# Shaping a minibinder against a bacterial thioesterase

A histidine at the start of a helix marked the heart of this site, lying between an open β-strand edge and a loop of mixed polar and nonpolar residues. The target was a bacterial acyl-CoA thioesterase of the YbgC/FadM family, and the binder was a 73-residue miniprotein.

Target sequence: MKSKLGQRPEFWNDMTESLLFRFPVTVYYEDTDITGVVYHANYLKYCERARSEILGAERLYQIHQQENLSFVVYRAEMNFRRGAVLGDRLEVQTQPTLTSPYRVQFLQNIVRSSDQQTLVKALIELVCIKQEKPVPVPDWIQEHLPPSD

Starting binder: QDYEATVILEGGEVKLFALALEIGKEISEERGDMDPERDFRKAAELITPLHKMRKNGASDEEIKAFIRKAFAQ

Predicted complex (target, then binder):
Amino acid sequence: MKSKLGQRPEFWNDMTESLLFRFPVTVYYEDTDITGVVYHANYLKYCERARSEILGAERLYQIHQQENLSFVVYRAEMNFRRGAVLGDRLEVQTQPTLTSPYRVQFLQNIVRSSDQQTLVKALIELVCIKQEKPVPVPDWIQEHLPPSD
Amino acid sequence: QDYEATVILEGGEVKLFALALEIGKEISEERGDMDPERDFRKAAELITPLHKMRKNGASDEEIKAFIRKAFAQ
């Protein structure tokens, strides 16, 4: 009986243009089923890639290897509205916020460029971990994020 | 047509949800019966029992088998 399904949160309607990161995605055959529709799991991957770019994808492996530091999902809330198809051009629009010294919140929309429809909305909270304990987000990452507030 | 569904996941549940979605799609393809909304709802319904199974030490194989059985029904 109990379900993870819920109602659309109202706060997901507001994104600040000046704080927004944009990550382009083109839908290819590998993303789709035989009918040309994107598999739901791929939207999670598009969102993750967008977050990785903001955090510094090239350097994430290095800090894990050298400092045993990584980001892990603490909470994810996702709203799926409409599907994408083969050949669609999408944009993952992400607004990151440092919500505490240890946590970064990512408000993400996946938008289709041709008609400006929002396909997916997500609120993802990551926590910075070193040796199984929360640690402050590294300064060099914070410097790439928009100011709080 | 718009179809709207919201899922709320704790950290350990995100990968379980993704896995359920992937396996659900595989079974739907094998059957020739693609229904993304049904598969999404079913994957979301499996999260709580899958998370409990994982907390109780279930292996990846046990998790996958449970998902496959649920989608085969």

All structures and binding effects here were computed rather than measured, so they may be mistaken. Each round was compared with the best design so far, and replacements were carried forward only when they improved on it.

## The strand edge and the neighboring helices

In round 1, the binder replacement Ile8Thr was predicted to be harmless, though it offered no gain. Both residues made backbone hydrogen bonding with target Lys4 and packed against target Glu77. Threonine, like isoleucine, is β-branched and suits a strand, which probably explains the tolerance.

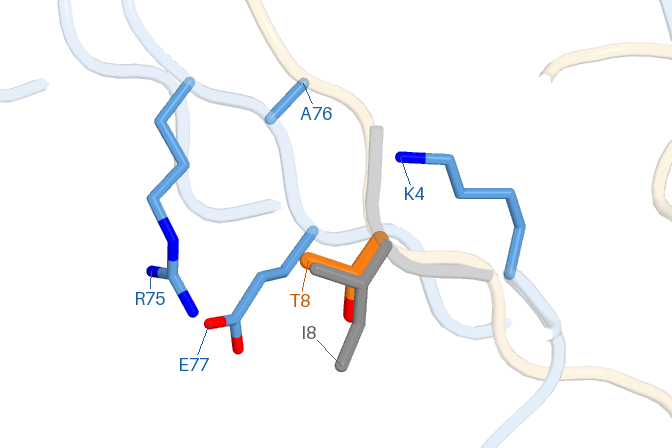
Ile8Thr near target Lys4, Arg75, Ala76 and Glu77, with the old side chain in gray, the new one in orange and target residues in blue. Each close-up shows one of several predicted models, with close polar atoms joined by dashes; the description keeps to bonds found in a majority of the models.

Round 2 tried Phe17Val, which was expected to reduce affinity sharply. The phenylalanine, in the binder's first helix, had only grazed target Leu44, yet with valine the complex could not be modelled reliably. So light a contact does not explain the loss, although the ring may have supported the binder's own fold.

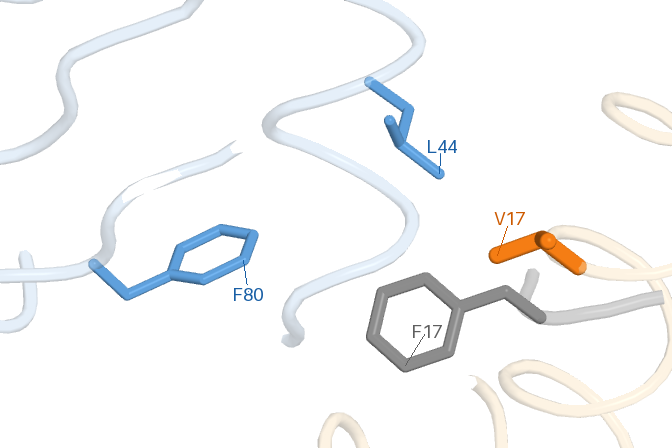
Phe17Val with target Leu44 and Phe80.

Thr48Asp, in round 3, was computed to be neutral. In the binder's second helix, a faint contact with target Lys4 became a salt bridge. Charge pairs near solvent often gain little over their interactions with water, and that may have applied here.

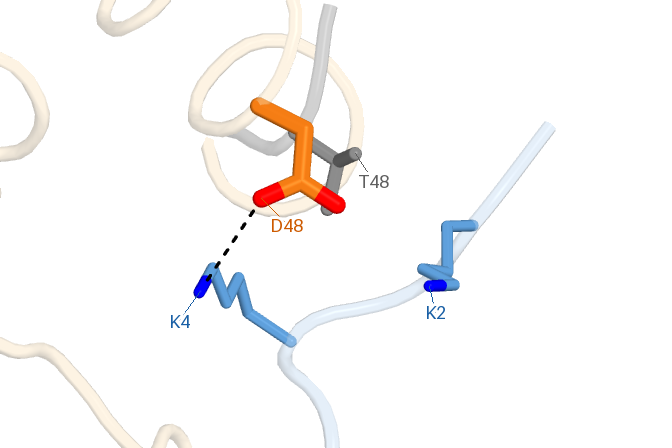
Thr48Asp with target Lys2 and Lys4.

## The loops bordering the site

The predicted effect of Pro36Arg in round 4 was positive. Proline, in the binder's second helix, had scarcely reached target His40. Arginine formed a salt bridge with target Asp33, hydrogen-bonded to target Thr35 and packed against target Val37. Its long stem and charged tip appeared well matched to this mixed loop. Binder Glu29 also traded its hydrogen bond with target Tyr39 for one to the backbone of target Ile34. Arg36 was carried forward.

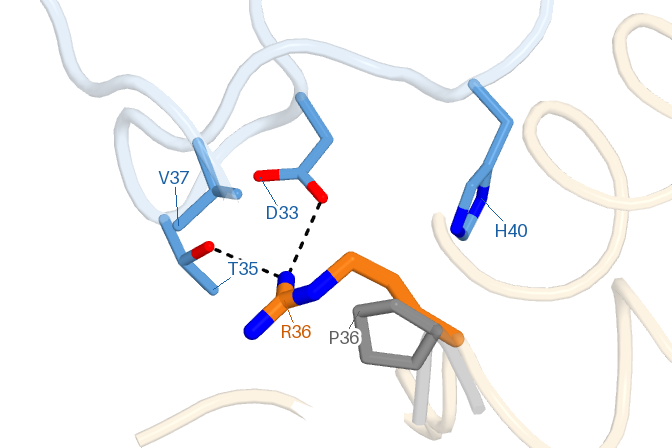
Pro36Arg with target Asp33, Thr35, Val37 and His40.

Round 5 introduced Asp2His, with no predicted change in binding. Histidine rested against target Arg82, which the aspartate had only brushed in this comparison, but binder Tyr3 lost its contacts with target His40. The gain and loss may have cancelled.

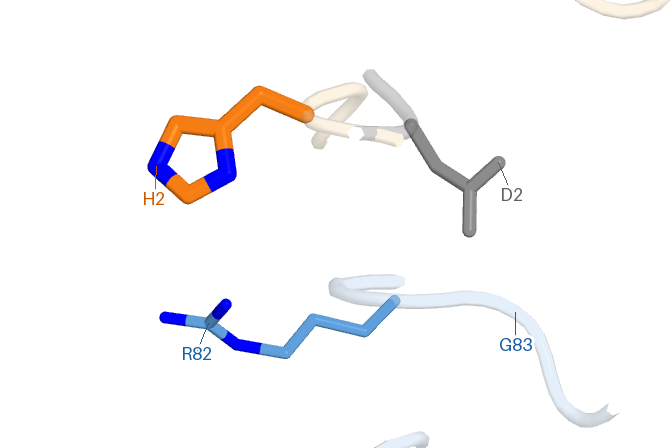
Asp2His with target Arg82 and Gly83.

## The binder's helical face

In round 6, Glu22Thr was expected to leave affinity about the same. The glutamate had made only glancing contact with target Tyr39, and threonine lay just as lightly against target Tyr39 and Ala41. Some other models paired binder Glu22 with target Lys45, but that salt bridge seemed dispensable.

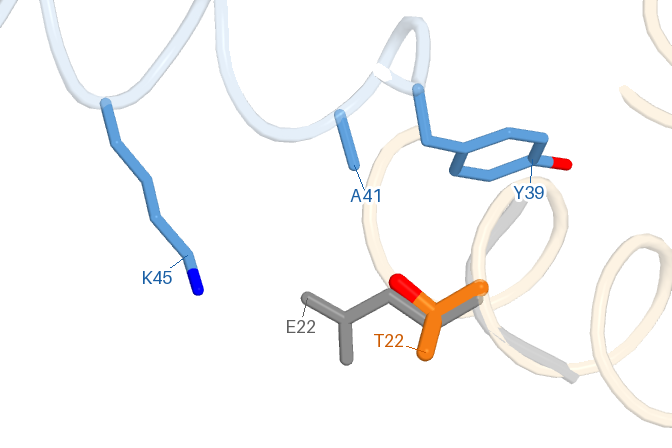
Glu22Thr with target Tyr39, Ala41 and Lys45.

Ile47Thr was predicted to be harmless in round 7. The smaller side chain gave up the packing against target Lys4, while binder Phe17 settled against target Leu44. The lost contact was probably minor or offset by the new one.

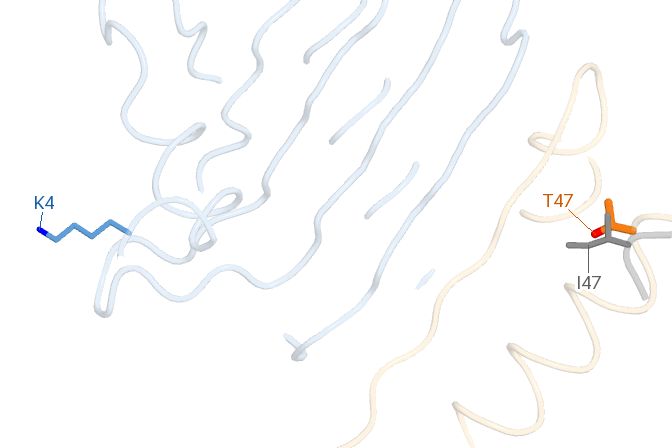
Ile47Thr with target Lys4.

Round 8 combined Leu21Tyr + Glu22Trp + Lys25Tyr, and the result was computed to be strongly unfavorable. Binder Leu21 had packed against target Tyr39, His40 and Ala41, whereas its replacement engaged only His40, through packing and a hydrogen bond. The new Trp22 lay against target Tyr39, and the new Tyr25 hydrogen-bonded to target Asp33. However, backbone hydrogen bonds with target Tyr39 and Ile34 disappeared. Three large rings may have crowded this face, though no single replacement could be blamed.

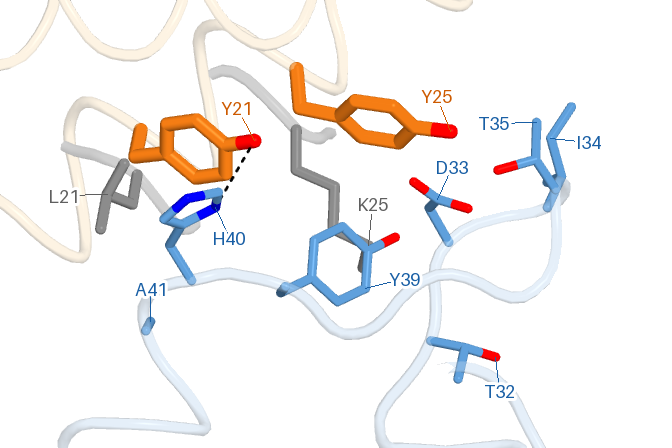
Leu21Tyr and Lys25Tyr with target Asp33, Ile34, Tyr39, His40 and Ala41.

## The binder's amino terminus

Glu4Gln, in round 9, was predicted to impair binding. The glutamate had formed a salt bridge with target Arg8 and a hydrogen bond with target Asn79. Glutamine lost both and merely packed against target Arg81. Because the two side chains are similar in size, the negative charge was the likely requirement in this arginine-rich area.

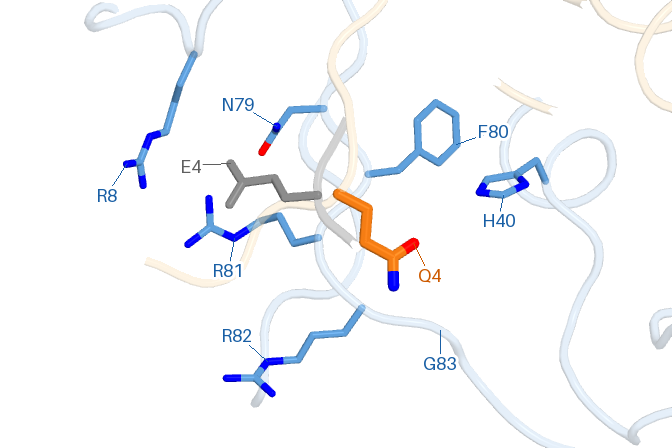
Glu4Gln with target Arg8, Asn79, Arg81 and Arg82.

Round 10 brought Tyr3Phe, which was expected to enhance affinity. Tyrosine had both packed against target His40 and hydrogen-bonded to it, while phenylalanine kept only the packing. The contacts alone do not explain the gain, but the hydroxyl may have cost more to strip of water than its bond repaid. Phe3 joined Arg36 in the best design so far.

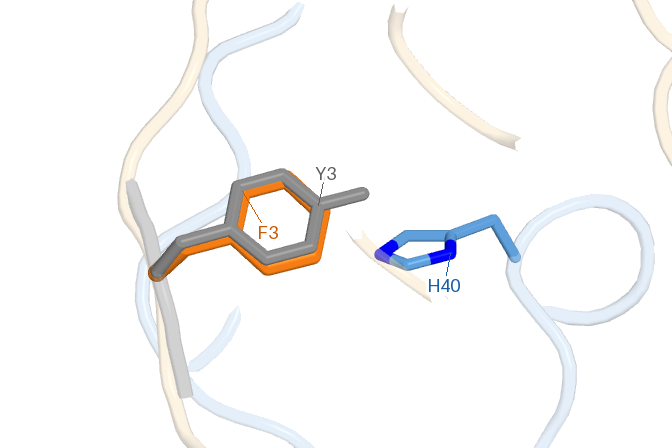
Tyr3Phe with target His40.

## Around the target's His40

In round 11, Leu21Lys was predicted to be very harmful. Leucine had packed against target His40 and Ala41, but lysine reached only His40. Neighboring binder Glu22 also lost its contacts with target Ala41 and Lys45. Together with round 8, this suggested that the spot suited a compact nonpolar side chain better than a longer one with a polar end.

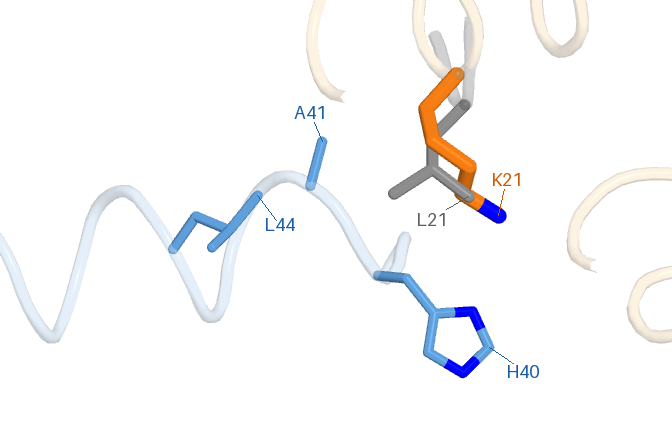
Leu21Lys with target His40, Ala41 and Leu44.

For Phe40Tyr in round 12, the predicted effect was negative. The binder's phenylalanine had nestled among target Leu5, His40 and Phe80. Tyrosine lost the Leu5 contact, and binder Ile8 lost its backbone pairing with target Lys4, although new backbone hydrogen bonds appeared elsewhere. The hydroxyl probably fitted poorly in this largely nonpolar pocket.

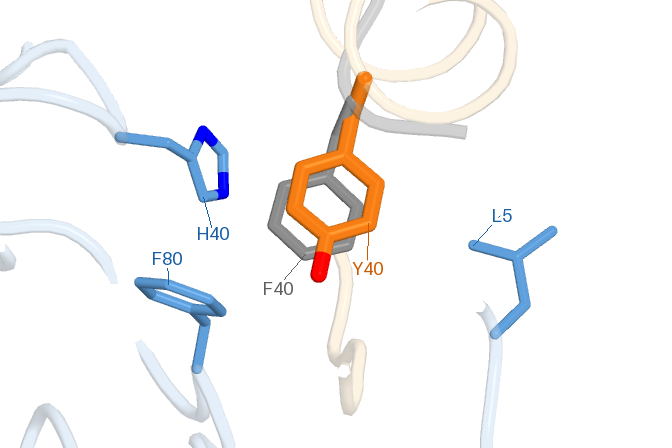
Binder Phe40Tyr with target Leu5, His40 and Phe80.

Round 13 tested Glu29Trp, which was computed to make little difference. Tryptophan still packed against target Ile34 but lacked the glutamate's hydrogen bond to that residue's backbone and its contact with target Asp33. The broad ring may have compensated for those losses.

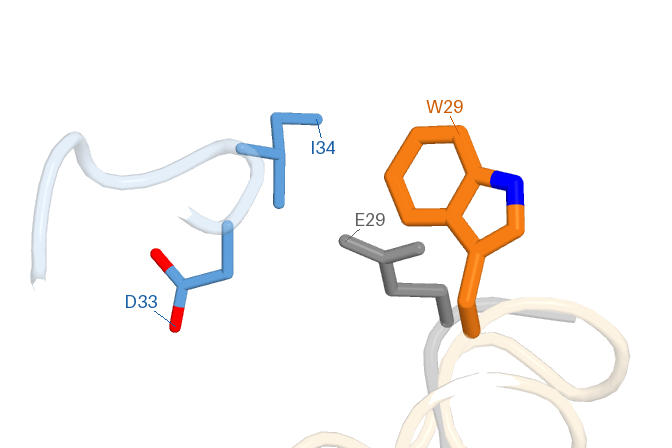
Glu29Trp with target Asp33 and Ile34.

Ala5Tyr, in round 14, was expected to reduce affinity. This strand position kept its backbone pairing with target Phe80 and added packing against it, while binder Glu29 slipped away from target Asp33. These changes do not clearly explain the result, though the ring may have crowded a space better suited to alanine.

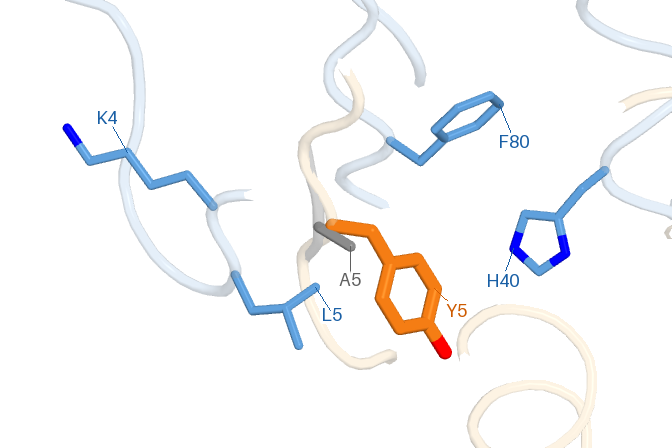
Ala5Tyr with target Lys4, Leu5, His40 and Phe80.

## The rim of the interface

Round 15 made the replacement Arg41Lys, whose predicted effect was negligible. Both side chains, projecting from the binder's second helix, only skimmed target Leu5. The swap preserved the charge and left the contacts essentially unchanged.

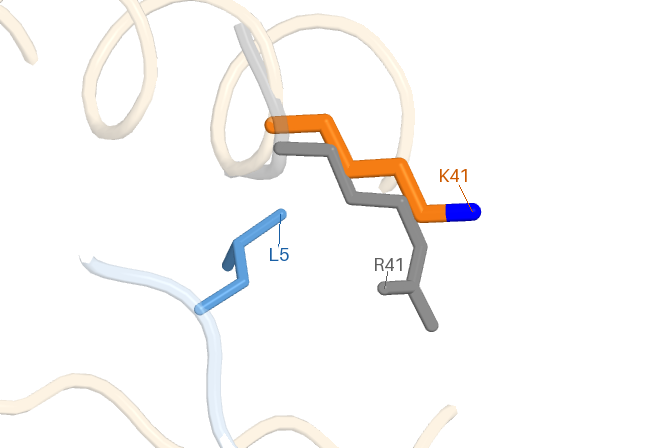
Arg41Lys with target Leu5.

Round 16 repeated Glu4Gln, now alongside Phe3, and it was again computed to be unfavorable. Packing against target Arg81 survived, but the salt bridge to target Arg8 and the hydrogen bond to target Asn79 did not. The repeat strengthened the case for an acidic residue here.

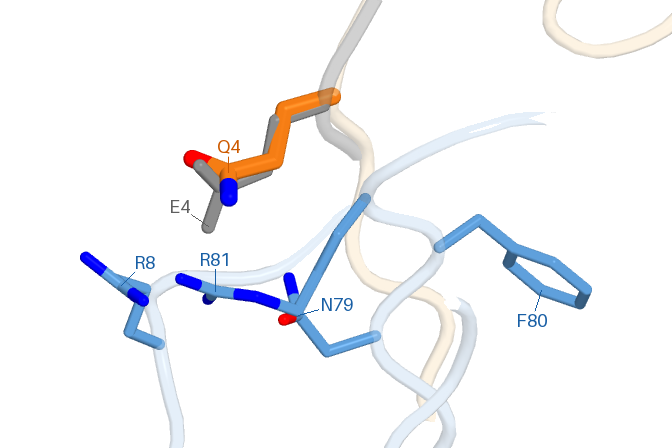
Glu4Gln with target Arg8, Asn79, Phe80 and Arg81.

In round 17, Ala18Val + Asp33Ile + Asp39Asn was predicted to improve binding. Binder Val18 packed against target Leu44, which alanine had hardly touched, and binder Phe17 closed in on it too. Binder Ile33 and Asn39 lightly met target Ile34 and Tyr39, respectively, where the aspartates had made no lasting contact. Fuller nonpolar packing or reduced negative charge near target Asp33 could have helped, but the individual contributions were not separated. All three replacements were kept.

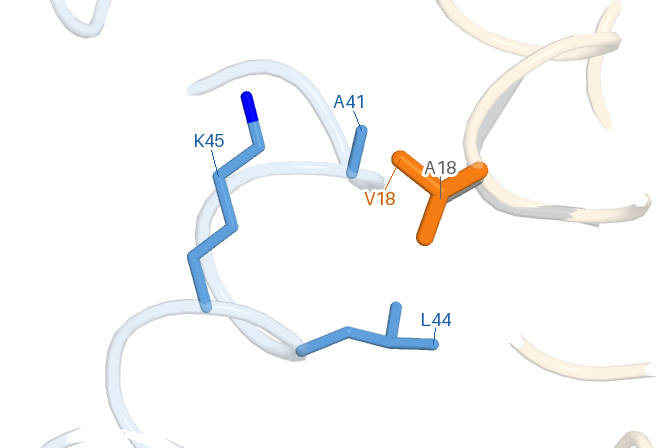
Ala18Val with target Ala41, Leu44 and Lys45.

## What the target favored

The best design overall carried Tyr3Phe + Ala18Val + Asp33Ile + Pro36Arg + Asp39Asn. It was predicted to bind far better than the starting design, and its interface was modelled with confidence.

Final binder: QDFEATVILEGGEVKLFVLALEIGKEISEERGIMDRERNFRKAAELITPLHKMRKNGASDEEIKAFIRKAFAQ

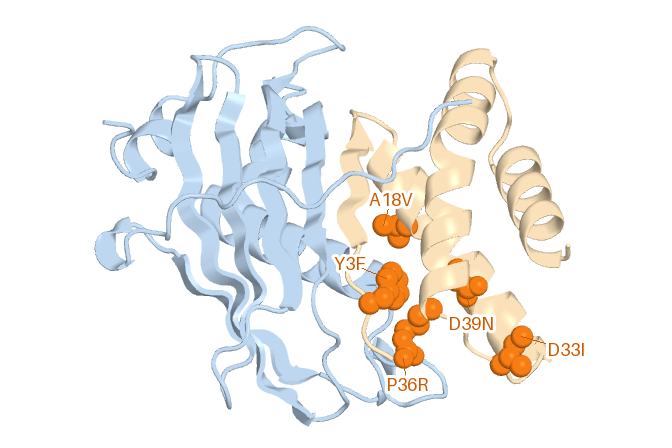
The final complex, with the target in pale blue, the binder in pale orange and side chains that differ from the start as orange spheres.

The predictions favored a binder whose strand, from Ala5 to Leu9, paired with the target's strand edge and amino-terminal segment, with a small side chain at binder position 5. Around target His40, they favored nonpolar packing from binder Phe3, Leu21 and Phe40. Beside target Leu44, they favored keeping the large ring of binder Phe17, while Val18 had support only as part of a combination.

Charge was predicted to matter most at binder Glu4, facing target Arg8, and binder Arg36, facing target Asp33. Binder positions 2, 8, 22, 29, 41, 47 and 48 tolerated the single replacements tried. The predictions argued against hydroxyls on the rings at binder positions 3 and 40, a bulky ring at 5, lysine at 21, a neutral amide at 4, a small side chain at 17, and aromatic residues at 21, 22 and 25 together.